The target is the putative mRNA interferase YoeB from Capnocytophaga.

Target sequence: MDTSEIELFSVQISQEALEDLKIVNKSGTPAVKKKIERIIQELQIAPEKGVGAPELLKGKEGQVWSRTLNKKDRIVYEVIEDEKMVIISQFLGHYEDK

Starting nanobody, numbered sequentially rather than by an antibody scheme: EVQLVESGGGLVQPGGSLRLSCAASRFTISQYWMYWVRQAPGKGLEWVSEIENIDGTTKYPDSVKGRFTISRDNAKNTLYLQMNSLRPEDTAVYYCAASLFLKLNPSSLGDFSYRGQGTLVTVSS

Computed backbone of the complex, before any changes:
Amino acid sequence: MDTSEIELFSVQISQEALEDLKIVNKSGTPAVKKKIERIIQELQIAPEKGVGAPELLKGKEGQVWSRTLNKKDRIVYEVIEDEKMVIISQFLGHYEDK
Amino acid sequence: EVQLVESGGGLVQPGGSLRLSCAASRFTISQYWMYWVRQAPGKGLEWVSEIENIDGTTKYPDSVKGRFTISRDNAKNTLYLQMNSLRPEDTAVYYCAASLFLKLNPSSLGDFSYRGQGTLVTVSS
Repeated sequence: MDTSEIELFSVQISQEALEDLKIVNKSGTPAVKKKIERIIQELQIAPEKGVGAPELLKGKEGQVWSRTLNKKDRIVYEVIEDEKMVIISQFLGHYEDK
Repeated sequence: EVQLVESGGGLVQPGGSLRLSCAASRFTISQYWMYWVRQAPGKGLEWVSEIENIDGTTKYPDSVKGRFTISRDNAKNTLYLQMNSLRPEDTAVYYCAASLFLKLNPSSLGDFSYRGQGTLVTVSS
């Protein structure tokens, strides 16, 4: 029997990630935008599964994941199971930044 | 599970006013481009207002400009549409919707990240 009443995750976006979204809105390709929107929907259901090769990042406290958007950019997010919440921290590549 | 729930529709006479509400859950409306769109019987989808994420800049098509006002209450996570000077041609099902990115001339509710189930507004004497 199917369990149809799975509680969805809330998806929150950090202030830094909101600045990334402004850049994507202005100069992102339609393909990247659609992938981000698809990922946001998937995060509500099962944050560890979906497009962009979800990967648990090692060396981080808690459940921090990433997914590939394109060759340069990734979406980075933390899954907080106790709160049924996902917090997106990044949409653009910021490797070794500050 | 429904993340946007519209309310406030009803029957109103021409020249009257209505205020629609849209309560959001599981996401923060100020982080999204928020929209009101409508669909009249037998017609396609028409956007009627938008409010930009973060900055809160609003825009309207000429058909409703000066009569409709979109606003949000971030503390209540609720979007509003104040509709004044209503006309029979405003009769439609009104939907609130959310997208991470600007949507120009949306043709389907599926173009949005979130959408509600709609509230009916009938303008008739």

All structures and binding effects described here are computed predictions, not measurements.

## Mutant 1: positions 31, 57 and 101

The binder takes Q to I at position 31 (CDR1), T to D at position 57 (CDR2) and F to I at position 101 (CDR3). Its predicted interface is far worse than that of the starting design, which remains the incumbent.

In the incumbent, Q31 hydrogen-bonds to the backbone of target I13 and lies against I13 and L18, while binder T57 has no stable contact. F101 nestles among target L21, V24, N25, K33, I36 and E37. The mutant cannot be placed reliably, and no single mutation can be blamed.

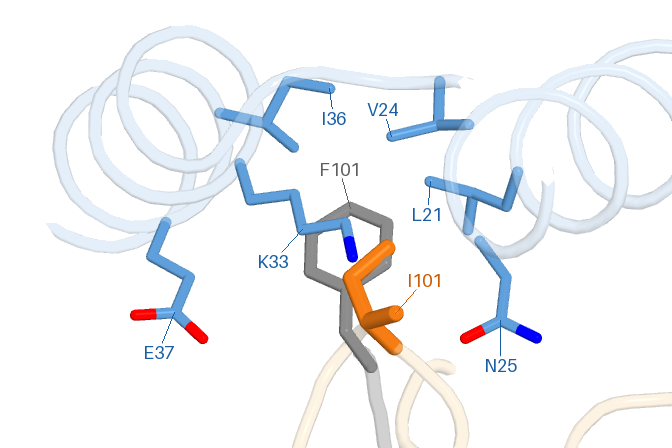
F to I at position 101, with the old side chain gray, the new one orange and target L21, V24, N25, K33, I36 and E37 blue. Each close-up shows one of several predicted models, with close polar atoms joined by dashes; the text counts only contacts that most of the models share.

## Mutant 2: position 100

L to F at position 100, in CDR3, is expected to weaken binding greatly. L100 rests on I40 in a target helix, and with phenylalanine no dependable binding pose emerges. Both residues are hydrophobic, so the larger, rigid ring is probably a poor fit. Leucine stays.

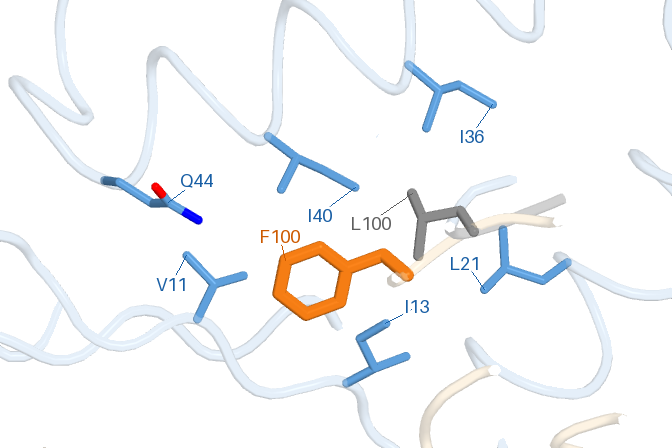
L to F at position 100, with target V11, I13, L21, I36, I40 and Q44.

## Mutant 3: position 101

With F to L at position 101 in place, predicted binding is weaker than for the incumbent. The mutant's placement is uncertain, so its contacts are unknown. Leucine may be too small to cover the helical patch around target L21, V24 and I36 as the aromatic ring does. F101 is retained.

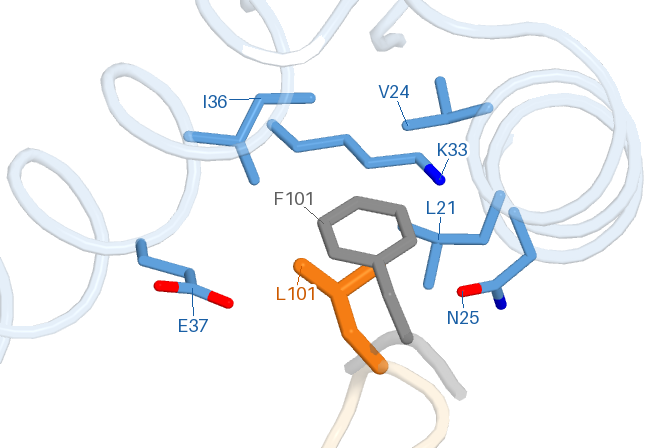
F to L at position 101, with target L21, V24, N25, K33, I36 and E37.

## Mutant 4: position 102

The modelled interface for L to A at position 102, in CDR3, is better than the incumbent's, and this mutant takes over. Both residues hydrogen-bond to target N25 through their backbone, which suggests that the leucine side chain is dispensable. Framework Q3 also gains packing against target L8, though the local contacts do not explain the improvement.

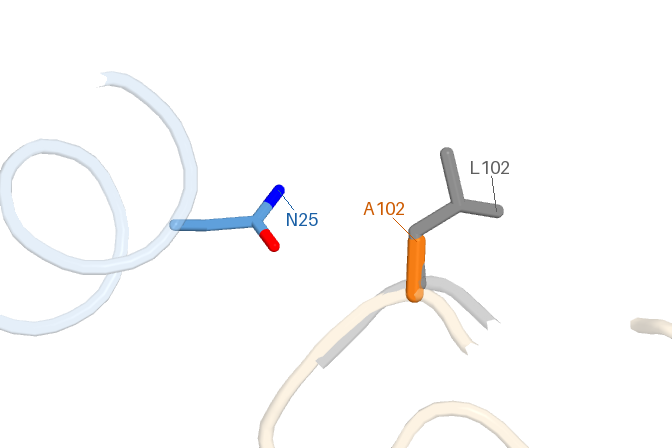
L to A at position 102, with target N25.

## Mutant 5: position 112

F to R at position 112, in CDR3, is expected to weaken binding and is not kept. The backbone of F112 hydrogen-bonds to target Q41, whereas arginine makes no lasting contact.

Binder Y32 also leaves target I13, S99 loses its bond to target E37, and L100 trades packing on target L21 for E37. The phenylalanine may therefore help hold the loops in shape.

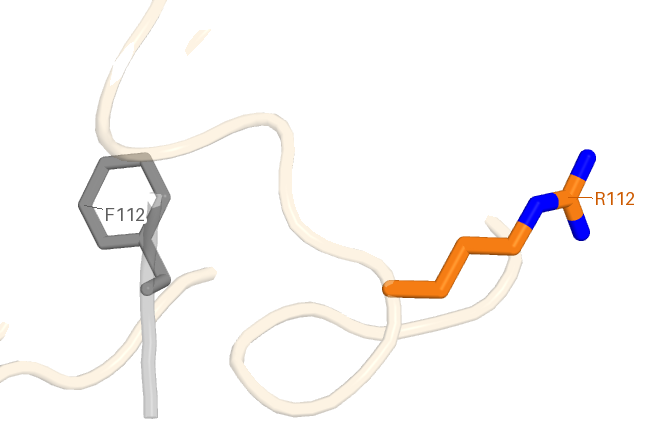
F to R at position 112, with the old binder laid onto the new pose and no target residue near enough to draw.

## Mutant 6: position 102

With A to D at position 102 in place, computed binding is about the same as for the incumbent, so alanine stays. The backbone hydrogen bond to target N25 persists. A contact made by the main chain plausibly tolerates either small side chain, charged or not.

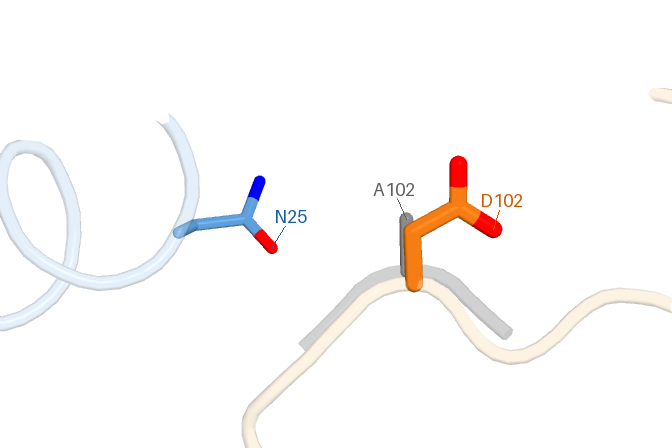
A to D at position 102, with target N25.

## Mutant 7: positions 100, 110 and 113

CDR3 takes L to Y at position 100, G to Y at position 110 and S to M at position 113. The predicted interface is far worse than that of the incumbent, which stands.

Before mutation, L100 packs against target L21, I40 and F91, and its backbone bonds to E37. The G110 backbone bonds to target Q41, and S113 bonds to target E37 and Q44 while touching I40. The mutant has no convincing pose. Three larger side chains may crowd this helix, but their effects cannot be separated.

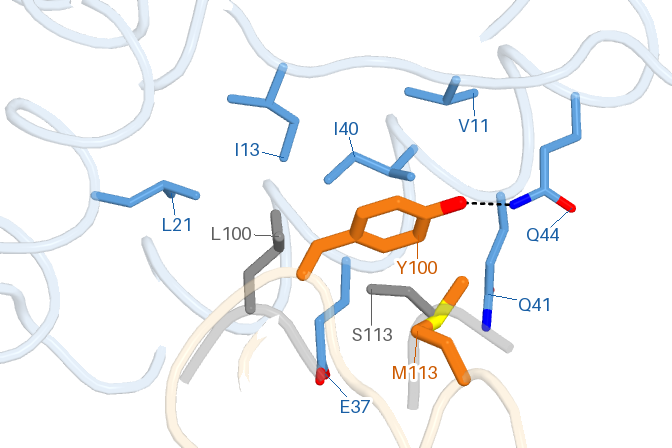
L to Y at position 100 and S to M at position 113, with target V11, I13, L21, E37, I40, Q41 and Q44.

## Mutant 8: positions 28, 100 and 101

Together, T to L at position 28, L to N at position 100 and F to L at position 101 are expected to weaken binding greatly. None is kept.

Leucine lacks the hydroxyl with which T28, in CDR1, can bond to target Q12. In CDR3, asparagine puts a polar group where L100 meets target L21, I40 and F91, and leucine at 101 is already unfavorable alone. Any of these could contribute, and there is no reliable pose to inspect.

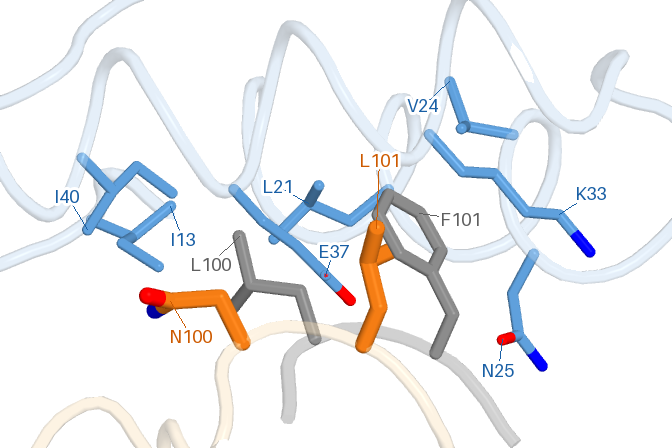
F to L at position 101 and L to N at position 100, with target I13, L21, V24, N25, K33, E37 and I40.

## Mutant 9: position 99

With S to Q at position 99 in CDR3, predicted binding is weaker than for the incumbent. Glutamine still hydrogen-bonds to target E37, but that glutamate loses its bond to the binder's L100 backbone and its salt bridge with K103. Binder Y32 also comes off target I13. The longer side chain seems to preserve one bond at its neighbors' expense, and serine stays.

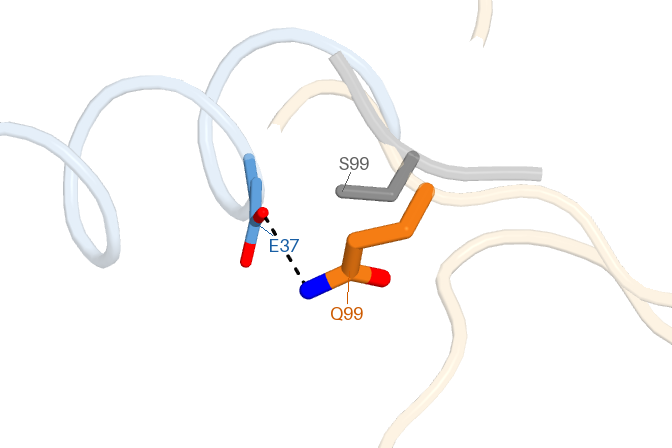
S to Q at position 99, with target E37.

## Mutant 10: position 33

The computed interface for W to Y at position 33, in CDR1, is better than the incumbent's. Tryptophan only grazes target N25, whereas tyrosine hydrogen-bonds to it, and the binder's A102 backbone gives up its own bond to N25. A phenolic hydroxyl probably suits this amide better than the bulky indole does. The new incumbent carries Y33 and A102.

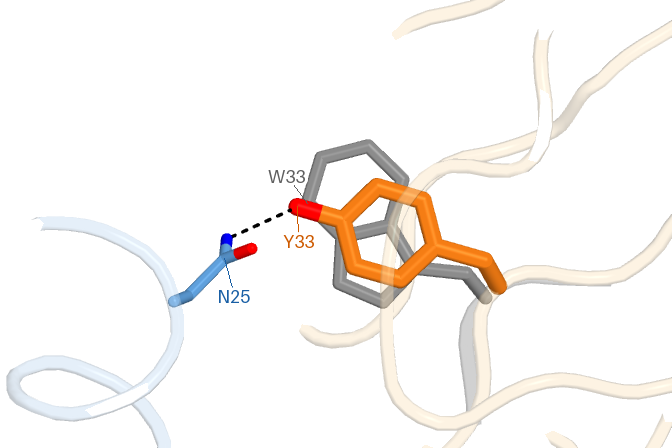
W to Y at position 33, with target N25.

## Mutant 11: position 113

S to A at position 113, in CDR3, is expected to weaken binding, so the incumbent is unchanged. S113 bonds to target E37 through its hydroxyl and to E37 and Q44 through its backbone, and it touches I40. Alanine holds none of these contacts here.

Although Q31 gains packing on target I13, Q3 leaves target L8, and R26 in CDR1 loses its salt bridge to target E7 and its backbone bond to V11. In this background, the hydroxyl may help seat the whole binder.

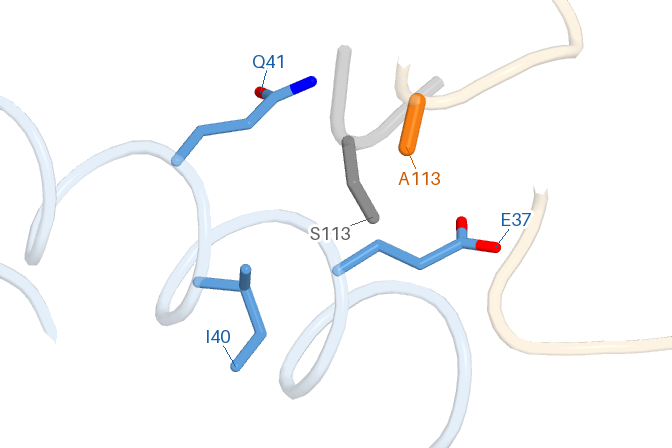
S to A at position 113, with target E37, I40 and Q41.

## Mutant 12: positions 33, 101 and 112

With Y to R at position 33, F to Y at position 101 and F to Y at position 112, modelled binding is far weaker than for the incumbent. The mutant is dropped.

The binder adopts a different pose. R33 lies against target E16 and forms a salt bridge with E19 instead of bonding to N25. Y101 leaves the helical patch and only brushes target Q12 and I13, while Y112 loses the bond to target Q41. The new salt bridge apparently cannot compensate, and which mutation drives the move is unresolved.

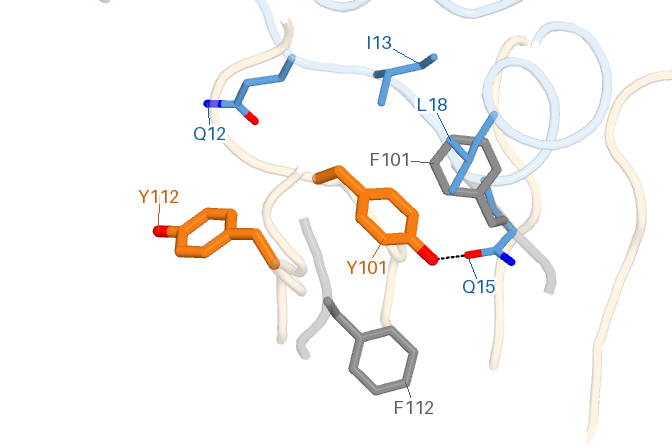
F to Y at positions 101 and 112, with the old binder laid onto the new pose beside target Q12, I13, Q15 and L18.

## Mutant 13: position 113

The predicted interface for S to Y at position 113 is far worse than the incumbent's. Tyrosine still packs against target I40 and bonds to Q44 and to the backbones of I40 and Q41, but no longer to E37. Binder A102 and Y114 gain bonds to target N25 and Q44, respectively.

However, Q3 leaves target L8, and R26 loses target E7 and S10. The large ring may win local bonds by levering the binder off the target's N-terminal segment. Serine stays.

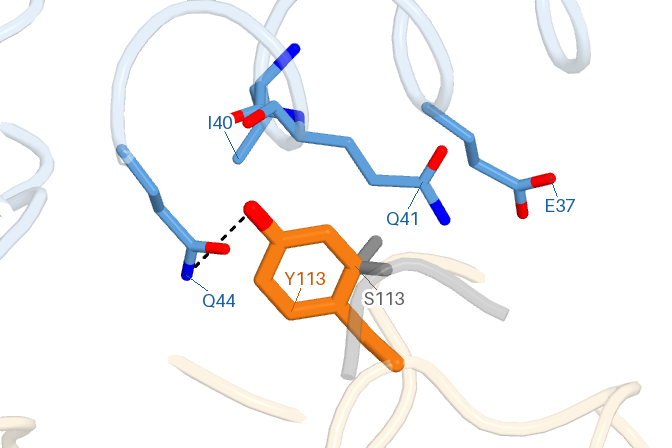
S to Y at position 113, with target E37, I40, Q41 and Q44.

## Mutant 14: positions 31, 103 and 113

Q to D at position 31, K to Y at position 103 and S to A at position 113 are together expected to weaken binding greatly. They are not carried forward.

No trustworthy pose results, so the causes are inferred. Aspartate lacks the amide with which Q31 bonds to the backbone of target I13. The two CDR3 mutations remove both a positive charge and a hydroxyl that engage target E37.

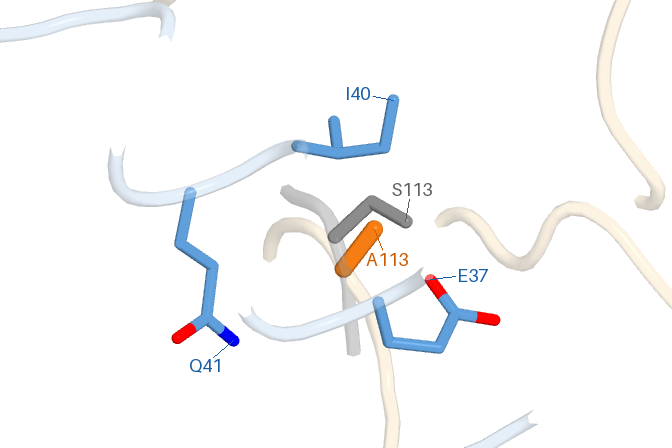
S to A at position 113, with the mutant laid onto the earlier design's pose beside target E37, I40 and Q41.

## Mutant 15: position 104

With L to D at position 104 in CDR3, predicted binding is weaker than for the incumbent. Neither residue contacts the target consistently, yet binder G110 loses its bond to target Q41, and S113 loses its backbone bond to target E37 and its packing on I40.

New contacts from Q31 to target I13 and from A102 to target N25 do not offset this. Leucine, which is retained, may support the loop's conformation.

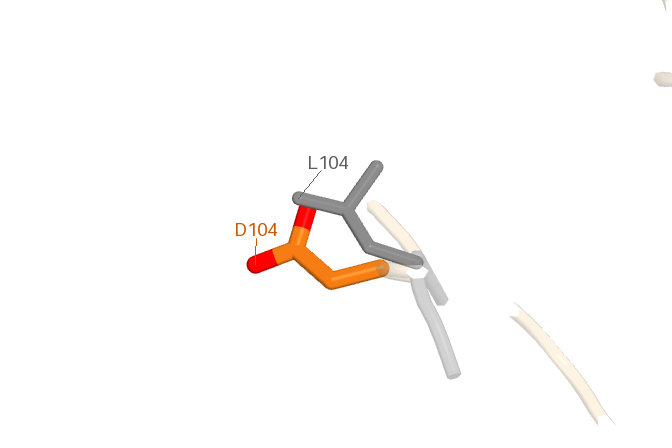
L to D at position 104, with no target residue near enough to draw.

## Mutant 16: position 31

The modelled interface for Q to W at position 31 is far worse than the incumbent's. Tryptophan spreads over target Q12, I13 and L18, and I54 in CDR2 also reaches L18, but the hydrogen bond to the I13 backbone disappears.

Binder R26 loses target E7 and V11, and Q3 loses target L8. The added bulk probably disturbs pairing along the target's strand, and glutamine stays.

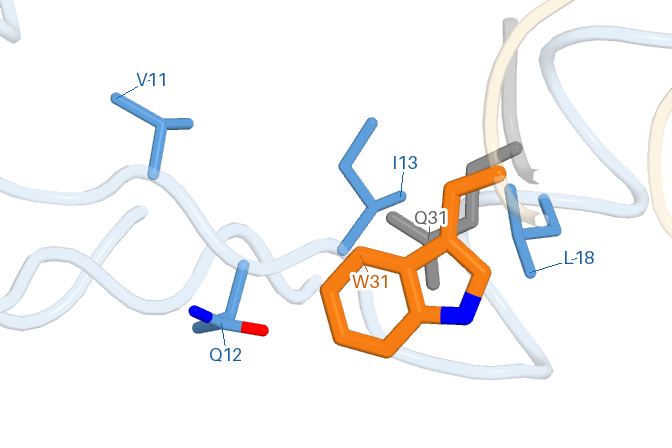
Q to W at position 31, with target V11, Q12, I13 and L18.

## Mutant 17: positions 32, 102 and 113

Y to F at position 32, A to D at position 102 and S to A at position 113 are together expected to improve binding. This mutant becomes the incumbent.

F32, in CDR1, keeps the packing on target I13, and D102 restores the backbone bond to target N25. A113 exchanges serine's contacts for packing on target E37 and a backbone bond to Q41. Binder R26, Q31 and I54 gain contacts with target Q44, I13 and L18, respectively, while L100, K103 and G110 lose theirs with target L21, E37 and Q41.

Alone, in earlier backgrounds, D102 is neutral and A113 unfavorable. F32 is never tested alone, so the credit belongs to the combination.

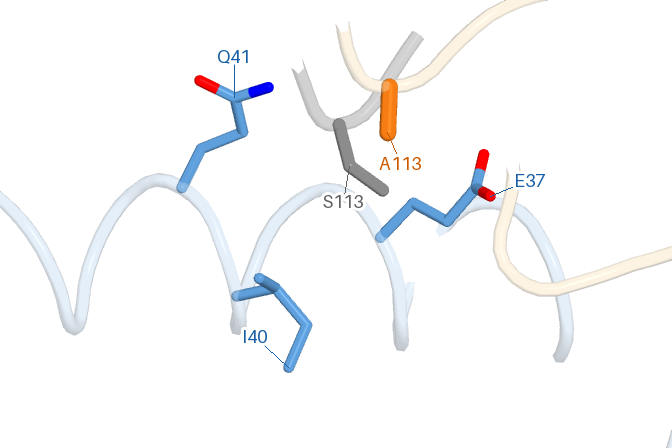
S to A at position 113, with target E37, I40 and Q41.

## The best design

Mutant 17 is the overall best, with a confidently modelled interface and predicted binding far better than the start's. It carries Y to F at position 32, W to Y at position 33, L to D at position 102 and S to A at position 113.

Final sequence: EVQLVESGGGLVQPGGSLRLSCAASRFTISQFYMYWVRQAPGKGLEWVSEIENIDGTTKYPDSVKGRFTISRDNAKNTLYLQMNSLRPEDTAVYYCAASLFDKLNPSSLGDFAYRGQGTLVTVSS

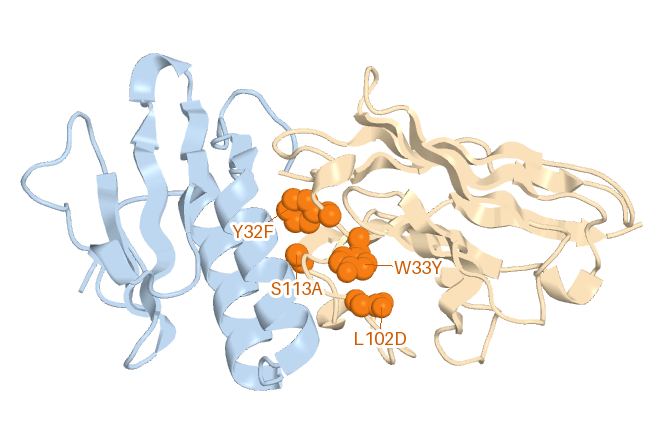
The final complex, with the target pale blue, the binder pale orange and the side chains that differ from the start as orange spheres.

## What this target wants

Against the target's helices, the predictions favor phenylalanine at binder position 101, covering the patch around target L21, V24 and I36, and leucine at 100, on target I40. They also favor a short hydrogen-bonding serine at 99 for target E37 and a tyrosine at 33 for target N25. Position 102 works through its backbone and accepts alanine or aspartate. Position 113 does best when small, with the choice of serine or alanine depending on the other mutations.

Along the target's N-terminal loop and strand, the favored design keeps R26 paired with target E7 and V11, T28 bonded to target Q12, and both the Q31 amide and an aromatic residue at 32 on target I13.

The predictions disfavor extra bulk at 31, 99, 100 and 113, a smaller aliphatic residue at 101, and the charged replacements tried at 104 and 112, where the original side chains may support CDR3. They also argue against gaining local contacts at the cost of R26's hold on the target.